The target is an aminotransferase class I/class II large domain-containing protein from an Atribacteria bacterium.

Target sequence: MVARLNEIEGISCLMPPGAFYAFPDVKEILEREIDYNWNKIKNSFDLSNYILKVAEVAVVPGIAFKAEGYLRISYATSMENIKEGLDRIEKLLK

Starting antibody Fv, with heavy (H:) and light (L:) chains each numbered sequentially: VH: QVQLVESGGGLVQPGGSLRLSCAASGLTLSSYSMNWVRQAPGKGLEWVSVILLMGTILYADSVKGRFTISRHNSKNTLYLEMNSLRPEDTAVYYCARRVHPYVLDLGVWGQGTTVTVSS VL: DIQLTQSPSSLSASVGDRVTITCQASQDIYNELNWYQQKPGKAPKLLIYDATNLQTGVPSRFSASGSGTDFTFTISSLQPEDIATYYCQHFNVFGGNLVTFGGGTKVEIK

The predicted pose of the binder on its target:
């Protein structure tokens, strides 16, 4: 948890109550074309929906801010919930 | 058994405020996203707000800046704080939650609490 | 935002009739559409999730199909207890409104 938070440079820059941002590069994940249900995950929009379904985390797909291949992830909860959400995302992307 | 019970509705003047509560039993609120959905008399369903697992909050455009969703994990209760109320906010307000871990559904609903905004 | 257009807005049918309701999405939403039943004075109840899957405890006379933009909900043999308004619904992460409902279809017995 702490090491992962320290790798995210934006953690010390708190948004108004409950917001943290990270901008992971997910190009390698998109190249995998993950098959979920009967759909392929081919772009940041597909990946954002997949993350919402599995981790219950709203992420901004890179296509929405002219940076396809990236996501924006915000955090606004307890350390326990952040750990749970990151664990779900990590499991999802393995 | 999972159960959601809304309360706090009532009659209020335009410009007034109310706080709605949704008490949960048989589930831990912080483990899933929690939603508010409303229905004006004789009208369809309108989504109002959500609080997600990692604390991201989203609002419908119609309520942004006036409504605040929150939850109190130790009380297992969801709240909707409504300010600057308008006649168009008159509705039955439901809290709702997902049932399926891999599906974006609203599978558990409370019975609703009625808010009337009238002069 | 994605818009959902339900048709018809209301219908009347006899007990035993086959009832069909449609929902059209303004863009491709794959299979990410749910169907709800709301009886008068009651909370909505989830019937169908991800376009085709019957929720546990929902009678087999209810079914749904479709993908992309065109979705269909069917009651194979209408029963008196099926008097309700039916809604389609989709989640969209962007556009300010996460959850979109169709306008509803009111089903009545002749």
């Amino acid at each position: 948890m702490v090491a992962r938070l320290n790798e995210i440079e934006g953690i010390s820059c708190l948004m108004p109550p409950g917001a943290f941002y990270a901008f992971p590069d997910v190009k390698e994940i998109l190249e995998r074309e993950i098959d979920y249900n009967w759909n392929k995950i081919k772009n940041s929009f597909d990946l954002s929906n997949y993350i919402l379904k599995v981790a219950e985390v709203a992420v901004v797909p890179g296509i929405a801010f002219k940076a396809e291949g990236y996501l924006r992830i915000s955090y606004a909860t307890s350390m326990e919930n952040i750990k749970e959400g990151l664990d779900r995302i990590e499991k999802l992307l393995k | 058994q999972v159960q959601l019970v809304e309360s706090g509705g009532g009659l209020v003047q335009p410009g007034g405020s109310l706080r709605l509560s949704c008490a949960a039993s048989g589930l831990t609120l912080s483990s899933y996203s929690m939603n508010w959905v409303r229905q004006a008399p004789g009208k369809g369903l309108e989504w109002v707000s959500v609080i997600l697992l990692m604390g991201t909050i989203l609002y419908a455009d119609s309520v942004k800046g006036r409504f605040t969703i929150s939850r109190h994990n130790s009380k297992n209760t969801l709240y909707l704080e409504m300010n600057s109320l308008r006649p168009e906010d008159t509705a039955v307000y439901y809290c709702a939650r997902r049932v399926h871990p891999y599906v974006l559904d609203l599978g558990v609903w409370g019975q609703g609490t009625t808010v009337t905004v009238s002069s | 935002d994605i818009q959902l257009t339900q048709s018809p807005s209301s219908l009347s049918a006899s007990v035993g009739d086959r009832v069909t309701i449609t929902c059209q999405a303004s863009q491709d939403i794959y299979n990410e559409l749910n169907w709800y039943q709301q009886k008068p004075g009651k909370a909505p109840k989830l019937l169908i999730y991800d376009a085709t899957n019957l929720q546990t405890g929902v009678p087999s006379r209810f079914s749904a199909s479709g993908s992309g933009t065109d979705f269909t909900f069917t009651i194979s043999s209408l029963q008196p207890e099926d008097i309700a308004t039916y809604y389609c619904q989709h989640f969209n992460v962007f556009g300010g409104n996460l959850v979109t409902f169709g306008g509803g279809t009111k089903v009545e017995i002749k």

All structures and effects on binding described here are computed predictions, not laboratory measurements.

## Step 1: H:Y32S/H:L53V/H:L104M

This step edits all three heavy-chain CDRs. In the starting design, H:Y32 grazes target E56, and H:L104 rests against target L52 and K53. H:L53 lies against target E56 and R88, with backbone hydrogen bonds to E56 and N81.

Together the edits are predicted to improve binding, and the result becomes the parent sequence. H:S32 lightly contacts target R88, while H:M104 keeps only K53. H:V53 retains its contacts with target E56 and R88, loses the N81 bond and adds E84. Elsewhere, H:Y102 reaches target L92, L:Y30 bonds to N39 and L:E32 meets N37, while L:F94 leaves P61. Smaller side chains at H:32 and H:53 may let the loops settle more closely, but no single edit can be credited.

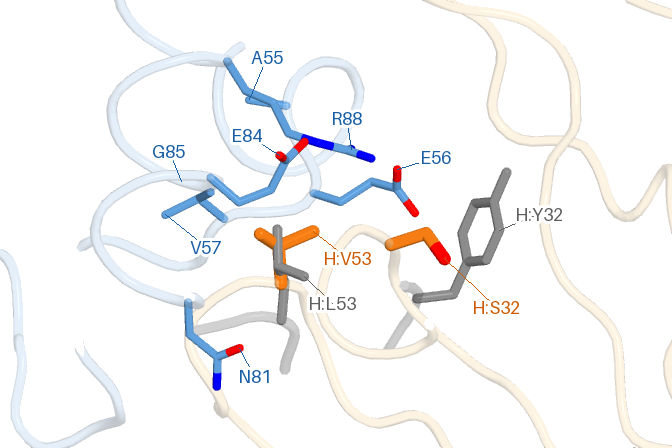
H:L53V and H:Y32S near target E56, E84 and R88, with old side chains in gray, new ones in orange and target residues in blue. The close-ups each come from a single predicted structure, whose polar contacts are dashed; the text counts only contacts that most of the models share.

## Step 2: H:S31N

H:S31 in CDR-H1, which forms a backbone hydrogen bond with target R88, becomes asparagine.

The edit is predicted to impair binding and is dropped. The variant cannot be placed reliably on the target, so its contacts are unknown. A backbone bond needs no particular side chain, which suggests that any cost lies in accommodating the larger amide or in an altered loop shape.

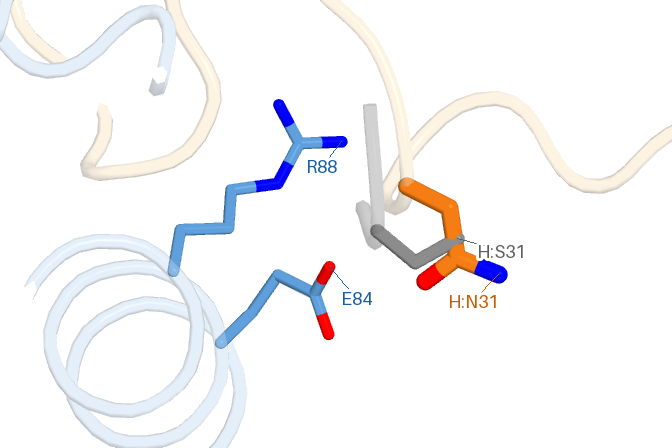
H:S31N beside target E84 and R88.

## Step 3: H:T56L

Leucine replaces H:T56, a CDR-H2 residue that sits against A58 in a target loop.

This is predicted to destabilize the complex severely, and threonine stays. No dependable pose emerges to explain the loss. Leucine is longer and lacks both the hydroxyl and the beta branch of threonine, so it may fit poorly here even though its neighbor on the target is nonpolar.

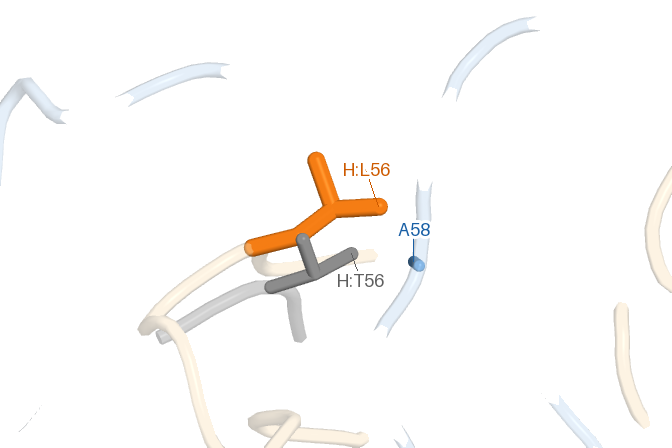
H:T56L next to target A58.

## Step 4: H:S30G/H:S32T/H:L52R

In the parent sequence, H:S30 hydrogen-bonds to target E80 and H:S32 skims R88. H:L52 makes only glancing contact with target L52, E56 and A58.

The combination is predicted to be highly damaging and is discarded. Its binding geometry is uncertain. Glycine removes a hydroxyl and loosens the backbone, threonine adds bulk, and arginine brings a long, charged side chain to a partly nonpolar patch. Any of these could contribute.

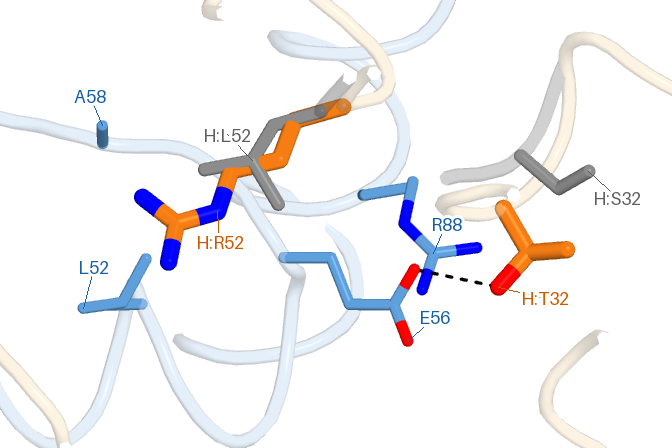
H:L52R and H:S32T with target L52, E56, A58 and R88.

## Step 5: L:V93L

L:V93 in CDR-L3 leans on N49 and K53 along a target helix. The edit lengthens it to leucine.

The change is predicted to be tolerated, with no clear gain, so the parent sequence keeps valine. L:L93 holds both contacts and also reaches target L52. There seems to be room here, but extra nonpolar contact alone brings no evident reward.

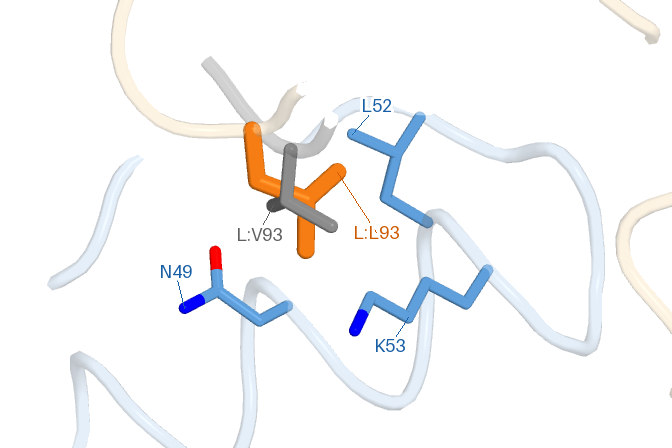
L:V93L alongside target N49, L52 and K53.

## Step 6: H:S30G/H:S31N/H:V53F

The two serines being replaced bond to target E80 (H:S30) and R88 (H:S31). H:V53 pairs backbone to backbone with target E56 and nestles among E56, E84 and R88.

These edits are predicted to destabilize the complex, and none is kept. The model offers no trustworthy arrangement for the variant. A phenyl ring may crowd the space that valine fills, but H:S31N is already unfavorable alone, so the loss cannot be assigned to the ring or the glycine.

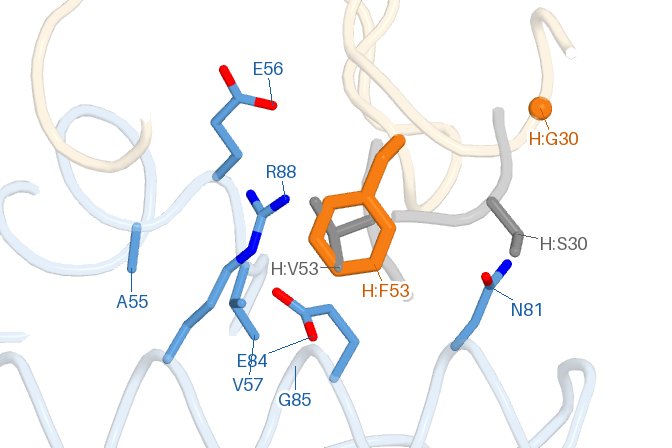
H:V53F and H:S30G, with target residues including E56, N81, E84 and R88.

## Step 7: H:R98Q

H:R98 in CDR-H3 lies against target E56, forms a salt bridge with it, and hydrogen-bonds to the backbone of target K53 and V54. This step substitutes glutamine.

The substitution is predicted to be damaging, and arginine remains. Where glutamine would sit is unresolved. Being neutral, it cannot form the salt bridge, and its shorter side chain probably struggles to reach the same backbone carbonyls.

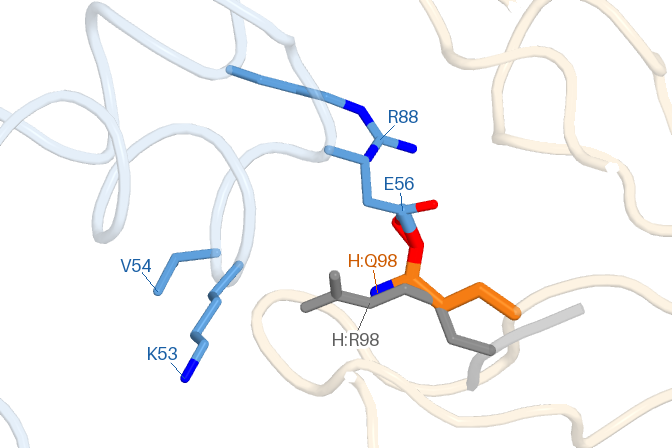
H:R98Q among target K53, V54, E56 and R88.

## Step 8: H:S30K

H:S30, a hydrogen-bond partner of target E80, becomes lysine.

Binding is predicted to be essentially unchanged, and the parent sequence stands. H:K30 rests against target E80 with neither the hydrogen bond nor a salt bridge. One modest contact apparently replaces another: putting opposite charges near each other does not ensure that they pair.

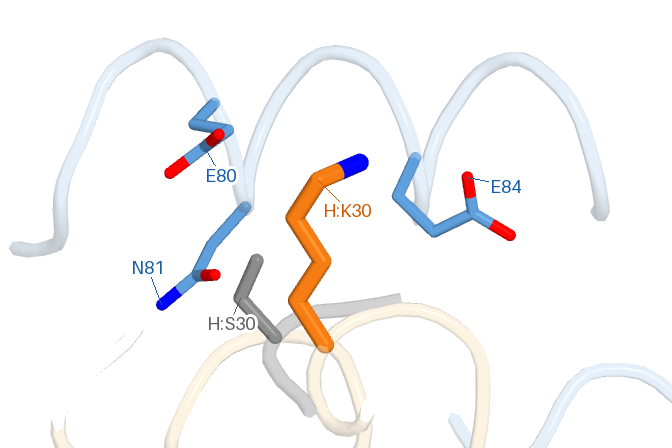
H:S30K near target E80, N81 and E84.

## Step 9: H:T28K/H:S33A

Both edits fall in CDR-H1. H:T28 only brushes target E80, whereas H:S33 sits against E56 and hydrogen-bonds to it through both backbone and side chain.

The pair is predicted to be advantageous and joins the parent sequence. H:K28 has no persistent contact with the target. H:A33 gives up the hydroxyl bond but keeps the backbone bond and close contact with target E56, and H:Y102 loses touch with target L92. Because E56 already has H:R98 as a partner, the hydroxyl may not repay the cost of shedding its water. Lysine could also help through longer-range attraction to the acidic residues nearby, and this step does not separate the two effects.

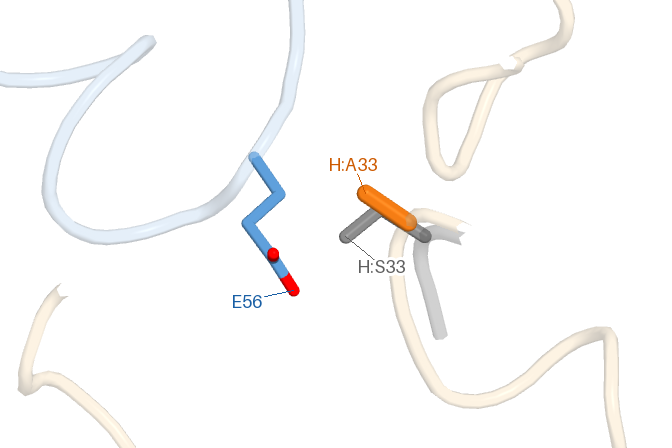
H:S33A against target E56.

## Step 10: H:V53Q

Glutamine replaces H:V53, which now contacts target E56, V57, E84 and R88 while pairing with the backbone of E56.

The edit is predicted to impair binding sharply and is rejected. H:Q53 gains a hydrogen bond to target R88 but loses V57 and E84, and its bond to E56 no longer joins the two backbones. H:S30 and framework residue H:N73 both lose their bonds to target E80, and H:A33 no longer fits against E56. The long polar side chain seems to unseat its neighbors, at a cost that the new bond cannot cover.

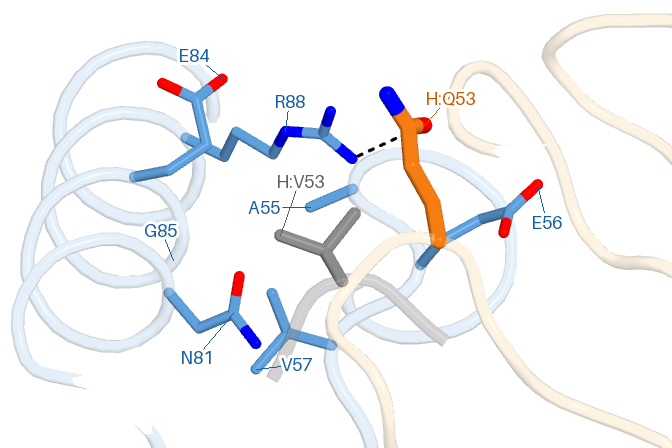
H:V53Q surrounded by target E56, V57, E84, G85 and R88.

## Step 11: L:V93S

L:V93, still in contact with target N49 and K53, is changed to serine.

Serine is predicted to stabilize the complex and is carried forward. L:S93 trades those contacts for a hydrogen bond to target N49. L:F94 shifts from target F45 and N49 to L52, L:N31 meets W38, and H:P101 gains a backbone bond to R88. Since valine and leucine perform alike, the likely benefit is a small polar partner for the N49 amide, together with the adjustments around it.

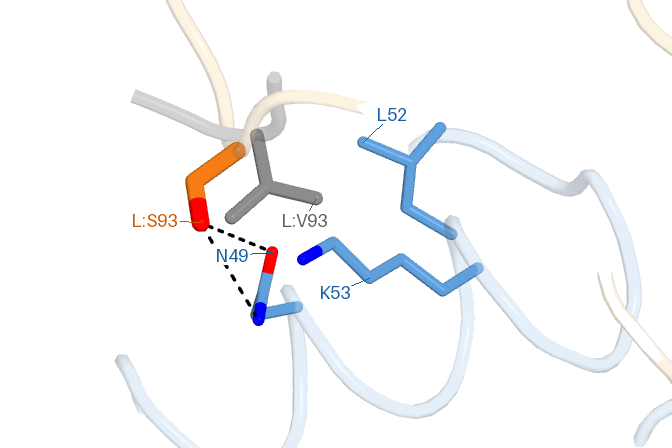
L:V93S beside target N49, L52 and K53.

## Step 12: H:A33S/H:Y102F

This step restores the hydroxyl at H:33 and removes the one at H:102. H:A33 touches target E56 and bonds to it through the backbone, while H:Y102 in CDR-H3 lies against target V54 and K91.

The exchange is predicted to be damaging, so neither edit is retained. H:S33 and H:S32 each gain a hydrogen bond to target E56, and H:F102 adds A55 and R88 to the ring's contacts. However, H:V53 loses target V57, and the bonds from H:P101 to R88 and L:S93 to N49 disappear. These losses may outweigh the local gains, though each edit's share is unclear.

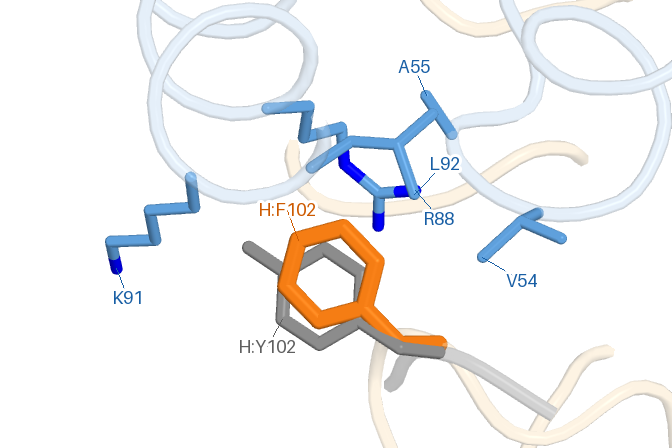
H:Y102F with target V54, A55, R88, K91 and L92.

## Step 13: H:A33S

Here serine is introduced alone, in place of the H:A33 that sits against target E56.

This edit is predicted to impair binding, and alanine stays. The extra bonds from H:S33 and H:S32 to target E56 reappear, while H:V53 again loses V57 and H:P101 its bond to R88. H:N73 also sits less closely against target E80. Additional bonding around E56 plausibly draws the loops away from a better overall fit. The result supports a role for alanine in step 9 and shows that H:Y102F need not be the cause in step 12.

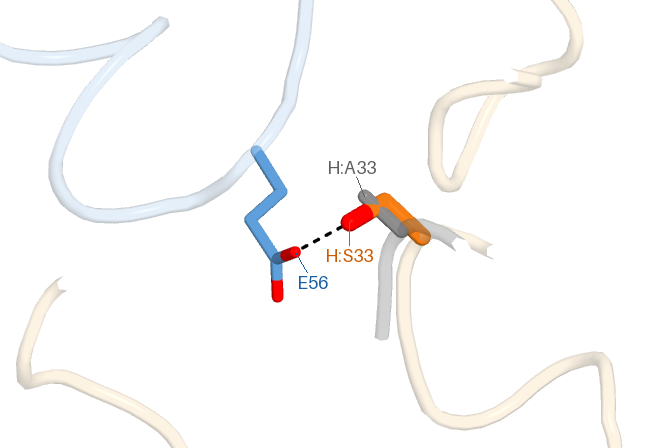
H:A33S next to target E56.

## Step 14: H:L52R/L:E32Q/L:F91W

H:L52 now rests on target L52 and A58. L:E32 contacts target N37 and K53, with a hydrogen bond to the first and a salt bridge to the second. L:F91 makes a backbone hydrogen bond to the same lysine.

The three edits are predicted to destabilize the complex greatly, leaving the parent sequence unchanged. The new contacts cannot be established. Glutamine forfeits the salt bridge, and tryptophan may distort CDR-L3. H:L52R has now appeared in two large losses, which casts suspicion on a charge at this nonpolar patch, although neither step isolates it.

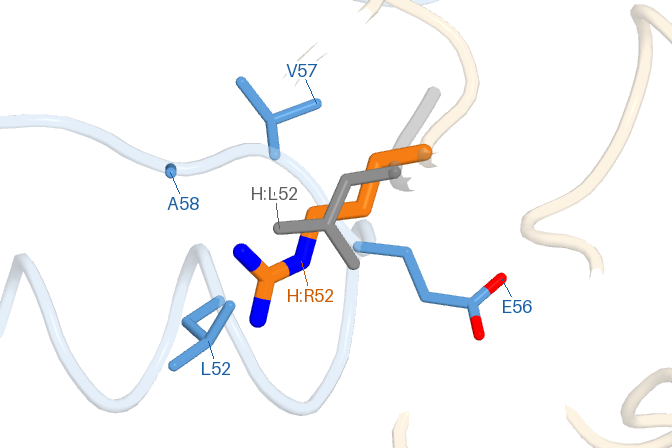
H:L52R, with the variant overlaid on the parent's pose, near target L52, E56, V57 and A58.

## Step 15: H:S31N/H:A33S/H:G55D

H:S31 and H:A33 make backbone bonds to target R88 and E56, respectively. H:G55 in CDR-H2 has no lasting contact with the target.

This set is predicted to impair binding and is not adopted. H:D55 touches target T77 and hydrogen-bonds to T77 and N81, and H:N31 keeps the R88 bond. H:S33 bonds to target E56 through its side chain instead of its backbone, while H:N73 loses its close fit against E80 and H:P101 its bond to R88. H:S31N and H:A33S are each unfavorable alone and could account for the result, so the value of aspartate remains open.

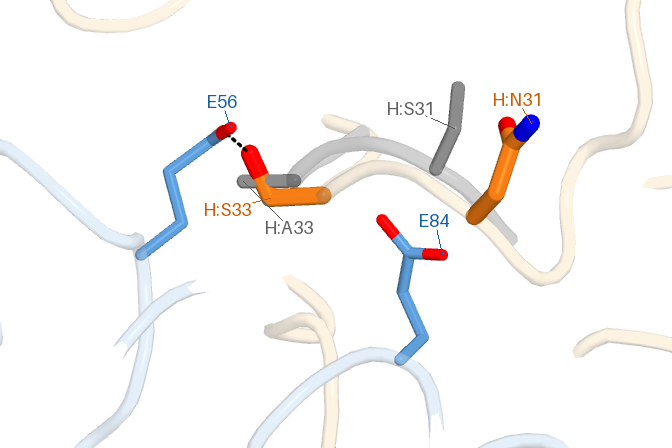
H:A33S and H:S31N with target E56 and E84.

## The resulting design

The best design is the parent sequence from step 11, carrying H:T28K/H:Y32S/H:S33A/H:L53V/H:L104M/L:V93S. These edits are predicted to improve binding greatly over the start, with moderate confidence in the modelled interface.

Final sequence: VH: QVQLVESGGGLVQPGGSLRLSCAASGLKLSSSAMNWVRQAPGKGLEWVSVILVMGTILYADSVKGRFTISRHNSKNTLYLEMNSLRPEDTAVYYCARRVHPYVMDLGVWGQGTTVTVSS VL: DIQLTQSPSSLSASVGDRVTITCQASQDIYNELNWYQQKPGKAPKLLIYDATNLQTGVPSRFSASGSGTDFTFTISSLQPEDIATYYCQHFNSFGGNLVTFGGGTKVEIK

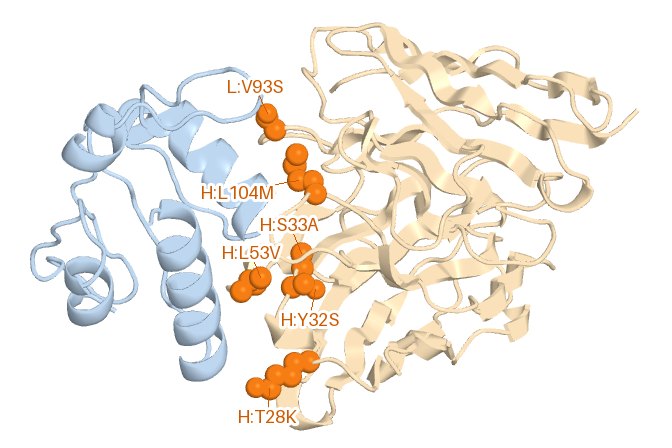
The final complex, with the target in pale blue, the binder in pale orange and side chains that differ from the start as orange spheres.

## What this target wants from a binder

The predictions favor an interface centered on target E56 and K53. Arginine at H:98 supplies the charge partner for E56, while H:A33 and H:V53 hold it through backbone bonds. Target K53 is met by acidic L:E32, the backbone of L:F91 and H:M104, although none of these is tested alone.

Around that center, the predictions favor compact side chains: alanine at H:33, serine at H:31, threonine at H:56 and a nonpolar residue such as valine at H:53. At L:93 they prefer serine, which can bond to target N49. H:L52, H:M54, H:Y102 and L:F94 provide nonpolar contact, and H:30 accepts either serine or lysine.

The edits most clearly disfavored are H:V53Q and H:T56L, followed by H:R98Q, H:S31N and H:A33S. H:L52R is suspect, but only from combinations. Added hydrogen bonds at H:33 and H:53 come with lost contacts elsewhere and weaker predicted binding, so a new polar group is best judged by its effect on the whole interface.